The site on this target, a (S)-ureidoglycine aminohydrolase cupin domain-containing protein from Pseudomonadota, poses a mixed chemical problem. A glycine- and proline-rich loop offers exposed backbone, a short helix and a strand present greasy side chains, and charged groups, mostly arginines, lie around them. A binder has to cover the nonpolar surface while leaving the polar groups with partners or access to water.

The target sequence is: MSNLQQAAAVLANPPSFVDLRQFARDKSLGIVVTTSAGEDRFLSSRRILDWAPGLVTAGVITLEAGSGSVQSLPADEFIIVNEGSLTLTQQGSTLTLGPNQSAVLKHGAAFTWSAQGPVSLIFTRYNKSQAGDGAIVPIQENPEMGPSAGGPLAELLLTPAPVCRNYTDYRSADGEFTCGTWDSTPYTRRAMFFRHMELMHLLEGSVTFVDEAGRSGTFSEGDIFLIEQRASCSWESREQVAKVYVIYRPA

The starting design, a 69-residue helical minibinder, is: MTIDELLEEQKEIVREKIREFKNTEEFEEFLERLLNDLMAKYEGFDQDSYDQMFYIFLELYRKYLEENQ

All structures and binding outcomes here come from a model, and none has been measured. Each design is compared with the incumbent, the best design so far, and ranking higher means better predicted binding.

At the start, the binder's third helix makes most of the contacts, spanning the target's G150–L156 segment and the region around M192, F193 and R195. The binder's first helix lies beside target L153, A154 and E155.

The first design makes the substitution I56V in the third helix, and it ranks lower. Both isoleucine and valine rest against target E155 and L156. Valine is one carbon shorter, so it probably fills the same space less completely.

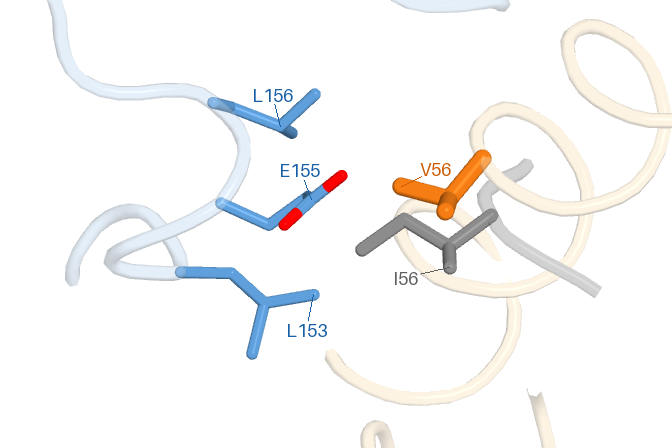
I56V beside target L153, E155 and L156, with the old side chain in gray, the new one in orange and target residues in blue. In every panel, a dashed line is a polar contact in that particular model; a bond that most other predictions lack is treated as absent in the text.

Q52V, one turn earlier in that helix, ranks far lower. The glutamine hydrogen-bonds to the backbone of target G151 and L153 while nestling among P152, L153, L156 and M192. With valine, the model cannot place the binder reliably. A short, branched hydrocarbon has neither glutamine's reach nor its amide, which suggests that this residue anchors the complex.

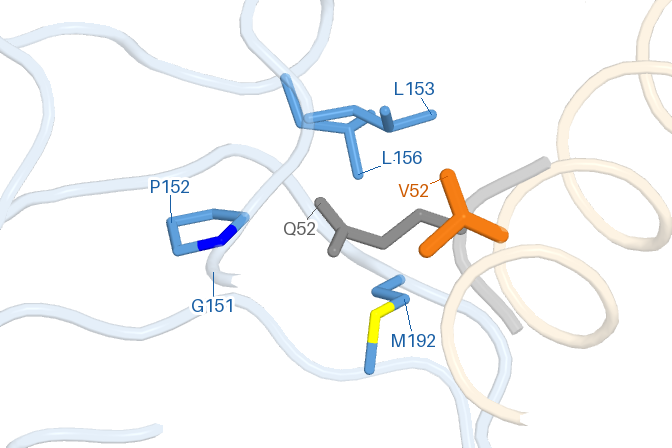
Q52V with target G151, P152, L153, L156 and M192.

With D48L, near the start of the third helix, the design ranks far lower. The aspartate lies against target G150, whereas the leucine variant has no dependable binding position. That modest contact hardly explains so large a loss, though a bulky nonpolar group may be ill suited to the exposed backbone there.

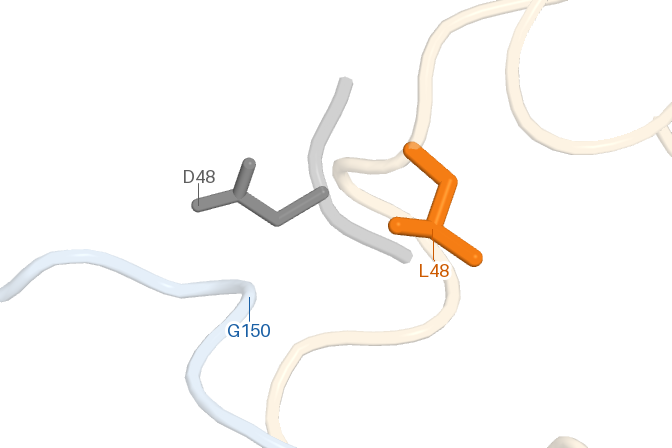
D48L, laid onto the earlier design's pose, near target G150.

Y55I, in the middle of the third helix, ranks lower. Tyrosine spreads across target L156, A191, M192 and F193, while isoleucine loses L156 and only grazes the others. Its branching close to the backbone may be an awkward shape for this surface.

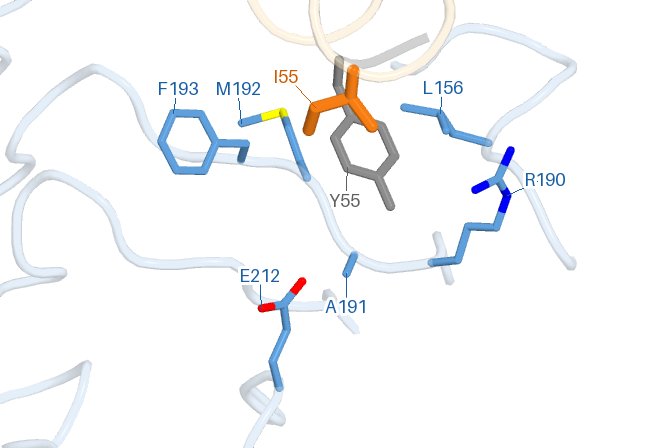
Y55I among target L156, R190, A191, M192, F193 and E212.

Substituting G44P in the loop before the third helix leaves the rank about the same. Glycine brushes target A149 and G150, and proline brushes only A149. Binder D51 also loses its hydrogen bond to target H196, so neither that bond nor glycine's flexibility seems essential. A tie leaves the incumbent in place.

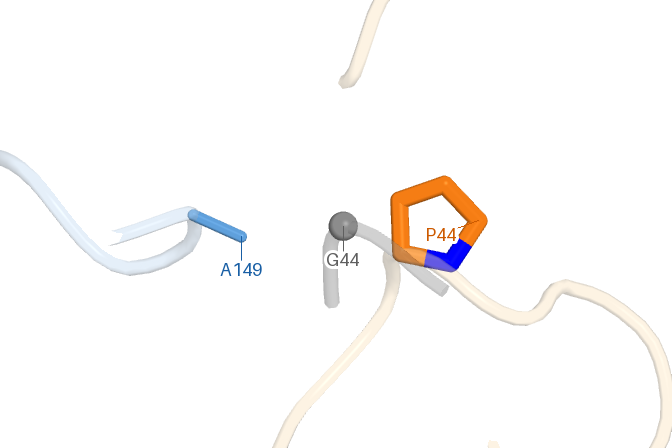
G44P next to target A149.

The Y50L design, altered in the third helix, ranks level with the incumbent. Tyrosine leans on target R195, but leucine finds no lasting partner. Binder D46 gains contact with target A149, and the D51 bond to target H196 again disappears. The ring's contact appears dispensable.

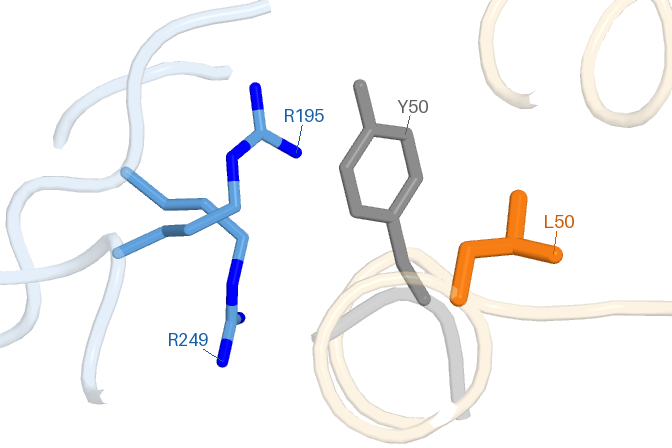
Y50L near target R195 and R249.

Q47S, at the beginning of the third helix, makes little difference to the rank. Serine stays against target R249 but lacks the hydrogen bond that glutamine makes to it. Such a bond may be worth little where water can take its place.

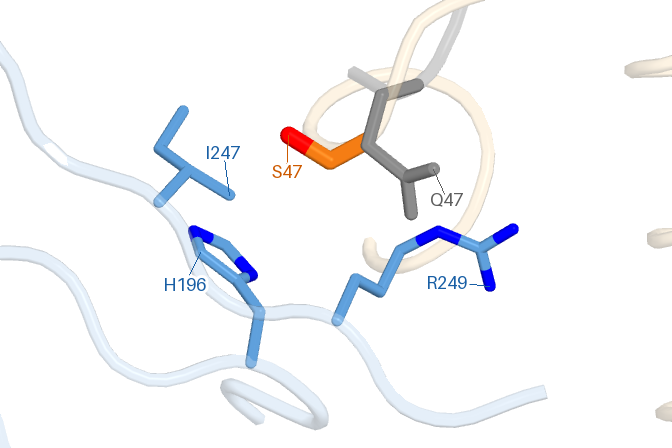
Q47S with target H196, I247 and R249.

Y55A ranks far higher and becomes the incumbent. Alanine gives up tyrosine's contacts with target L156 and A191 but keeps M192 and F193. Binder L58 now meets target F193 and binder D46 meets target A149, while the D51 bond to target H196 is lost.

A plausible reading is that a methyl group lets the helix settle closer to the target than either tyrosine or branched isoleucine allows. Alanine also favors helix formation. A side chain that touches many residues can still be holding its neighbors away.

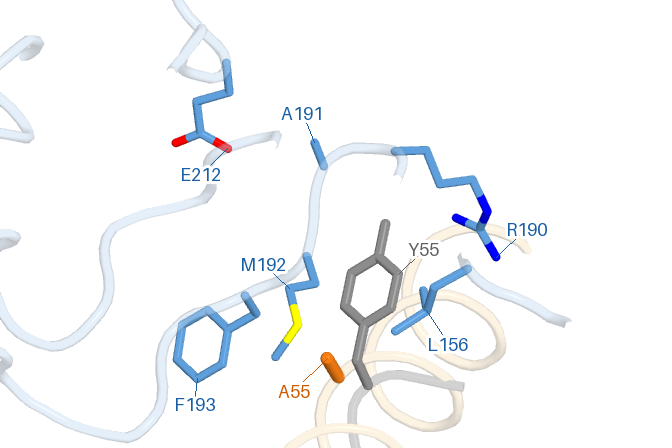
Y55A among target L156, R190, A191, M192, F193 and E212.

On this new background, E59A in the third helix ranks about the same. It removes the salt bridge to target R190, and binder D46 loses its hold on target A149 and the G150 backbone. Meanwhile binder R62 forms a salt bridge with target E212, so one charge pair may be compensating for another.

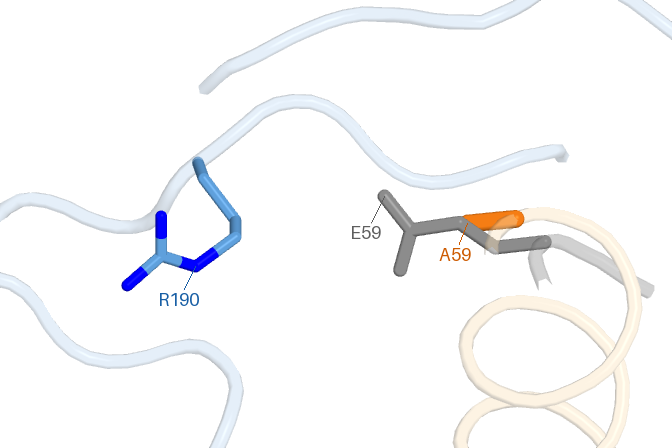
E59A beside target R190.

The substitution M39R, in the second helix, ranks higher and is carried forward together with Y55A. Methionine has no consistent contact with the target, and arginine only skims target A251. Binder Q47 gains a hydrogen bond to the backbone of target P250, while binder I3 leaves target L153 and binder D46 loosens from target A149 and G150. These contacts do not clearly explain the gain, which may come from a small shift in how the binder sits.

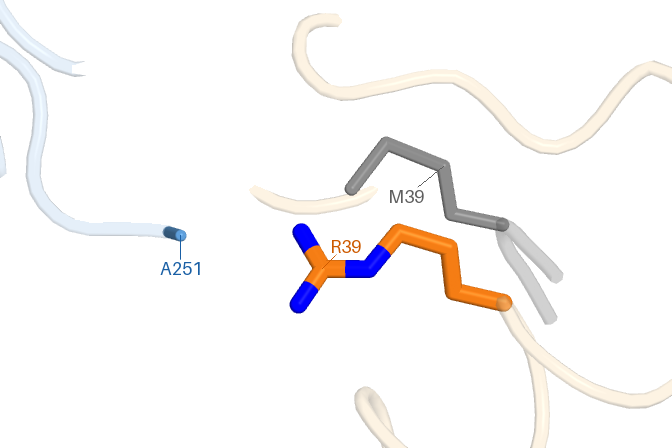
M39R near target A251.

D46S, in the loop before the third helix, brings no real change in rank. Aspartate now only grazes target A149 and G150, and serine grazes A149 alone, while binder I3 returns to target L153. The negative charge seems to contribute little here.

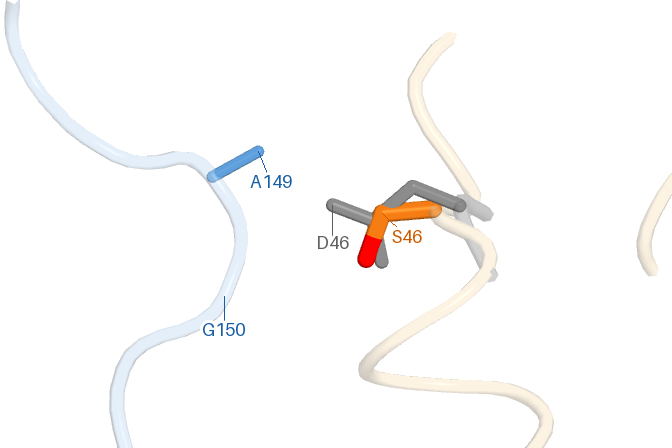
D46S beside target A149 and G150.

When the substitution is Q47D, the design ranks alongside the incumbent. Aspartate remains against target R249, without forming a salt bridge, and drops glutamine's bond to the P250 backbone. Binder Q52 loses its bond to target G151, while binder I3 and D46 gain contact with target L153 and A149, respectively. Placing an acid near an arginine does not guarantee a benefit.

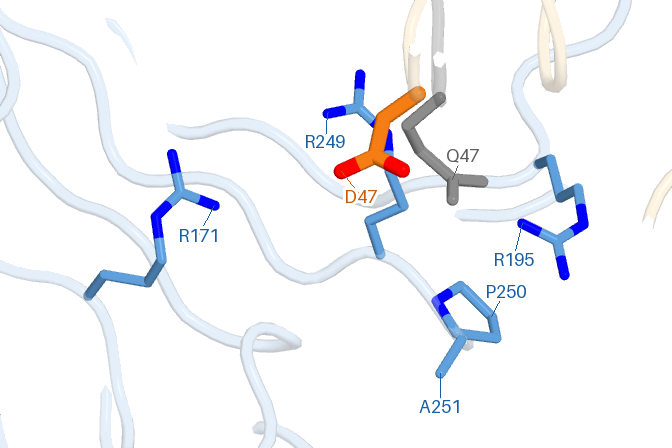
Q47D with target R171, R195, R249, P250 and A251.

L58M, later in the third helix, ranks lower. Leucine sits against the ring of target F193, and methionine fails to maintain any contact. The two are similarly greasy, so leucine's compact, less flexible shape is probably what suits this spot.

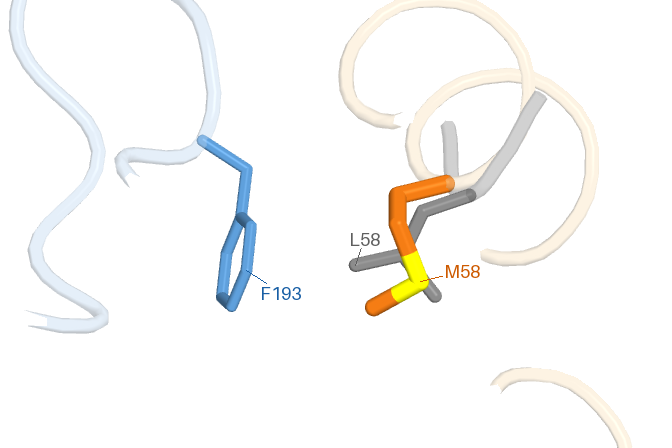
L58M beside target F193.

The rank holds roughly steady with D4N in the first helix. In the incumbent, aspartate makes only glancing contact with target L153 and A154, and asparagine does the same. Removing the charge appears to matter little at this edge.

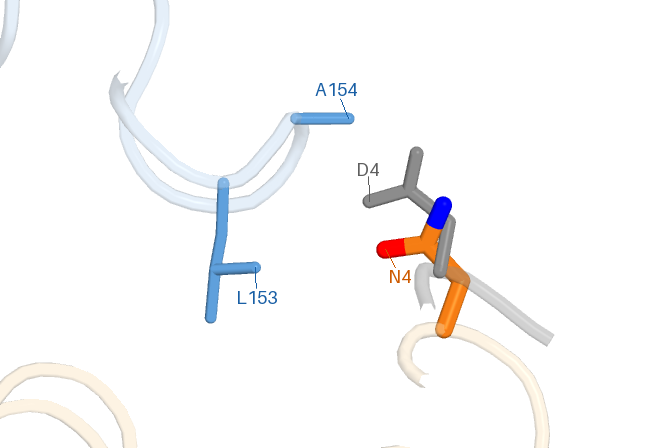
D4N near target L153 and A154.

D48L, now made with Y55A and M39R present, ranks far lower. In this incumbent, the aspartate forms a salt bridge with target R249. Leucine lies against target G150 and G151 instead, and binder Q47 loses its bond to target P250 while binder I3 regains target L153.

The lost charge pair is a likely cost, but leucine also fared badly when that bridge was absent. Together, the results suggest a preference for a small, polar, probably acidic side chain, which may also stabilize the start of the helix.

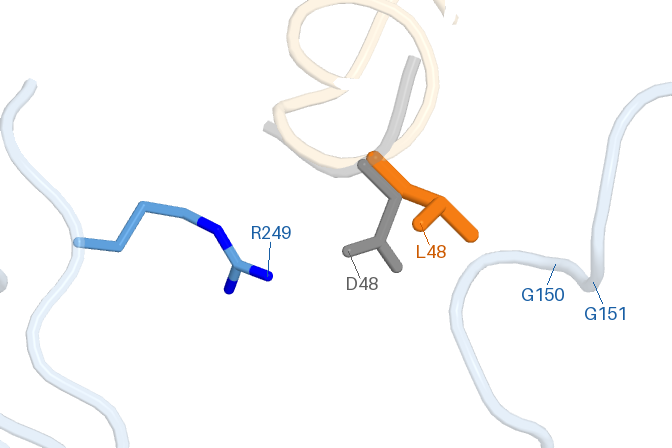
D48L with target G150, G151 and R249.

Shortening a first-helix side chain with L7V leaves the rank essentially unchanged. Leucine's contact with target E155 gives way to a faint one between valine and target L153, which binder I3 also reaches. This helix seems able to trade one contact for another.

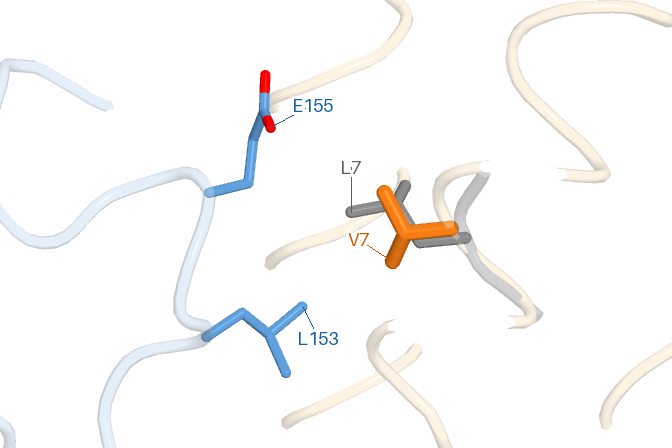
L7V near target L153 and E155.

A55S ranks about even with the incumbent. Serine keeps alanine's contacts with target M192 and F193 and adds a hydrogen bond to the F193 backbone. The bond may only repay the cost of taking a hydroxyl out of water. Across tyrosine, isoleucine, alanine and serine, small size best accounts for what this position favors.

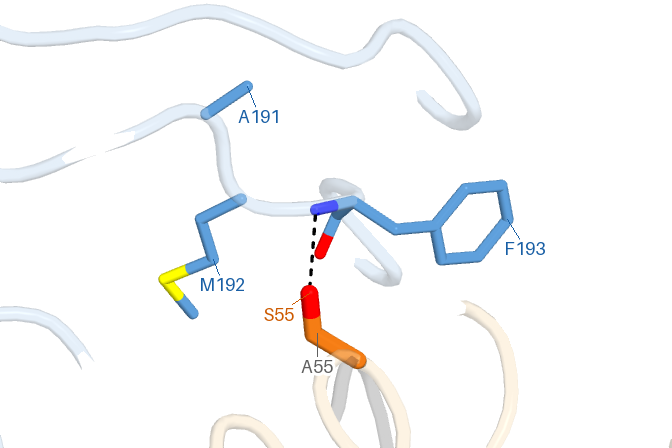
A55S with target A191, M192 and F193.

The D46Y design neither gains nor loses appreciably in rank. Tyrosine lies more firmly against target A149 than aspartate does, and binder I3 again meets target L153. With serine and tyrosine both tolerated, this loop position seems to have room and little preference.

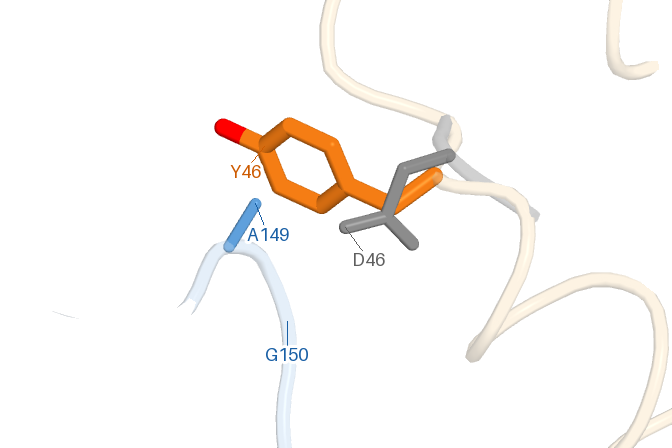
D46Y beside target A149 and G150.

The best design overall carries Y55A and M39R. It ranks far higher than the starting design, and the model is confident in its interface.

Its sequence is: MTIDELLEEQKEIVREKIREFKNTEEFEEFLERLLNDLRAKYEGFDQDSYDQMFAIFLELYRKYLEENQ

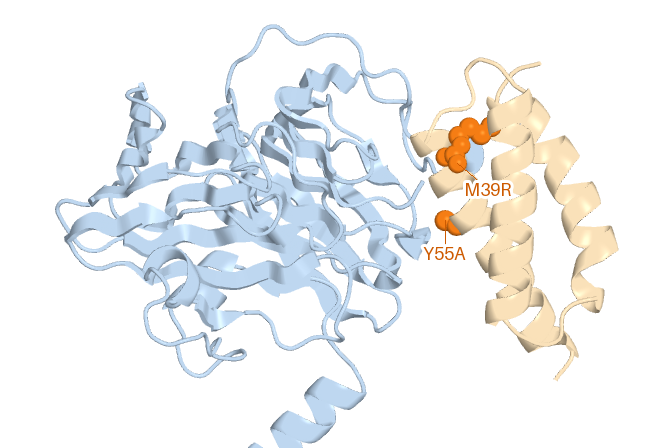
The whole final complex, with the target in pale blue, the binder in pale orange and the side chains that differ from the start as orange spheres.

For this target, the predictions favor a closely seated helix that combines polar anchors with well-fitted nonpolar side chains. Binder position 52 calls for glutamine, which bonds to the target backbone at G151 and L153, and position 48 for aspartate, which pairs with target R249. Position 55 should be small, alanine or serine, against target M192 and F193. Around it, the favored residues are isoleucine at 56, against target E155 and L156, and leucine at 58, against target F193. Arginine is preferred to methionine at binder position 39, for reasons that remain unclear.

The rim looks more forgiving. Binder positions 4, 7, 44, 46, 47, 50 and 59 accept the substitutions tried with little predicted effect. Binder K11, E28, D51 and R62 form modelled salt bridges with target E155, R230, R195 and R249, and E212, respectively, but their individual worth is untested, as is that of binder F54 against target F193 and R195.

The predictions argue against replacing the polar anchors at binder positions 48 and 52 with hydrocarbons, putting a bulky or branched residue at 55, and disturbing the fit at 56 or 58, even with substitutions as conservative as valine or methionine.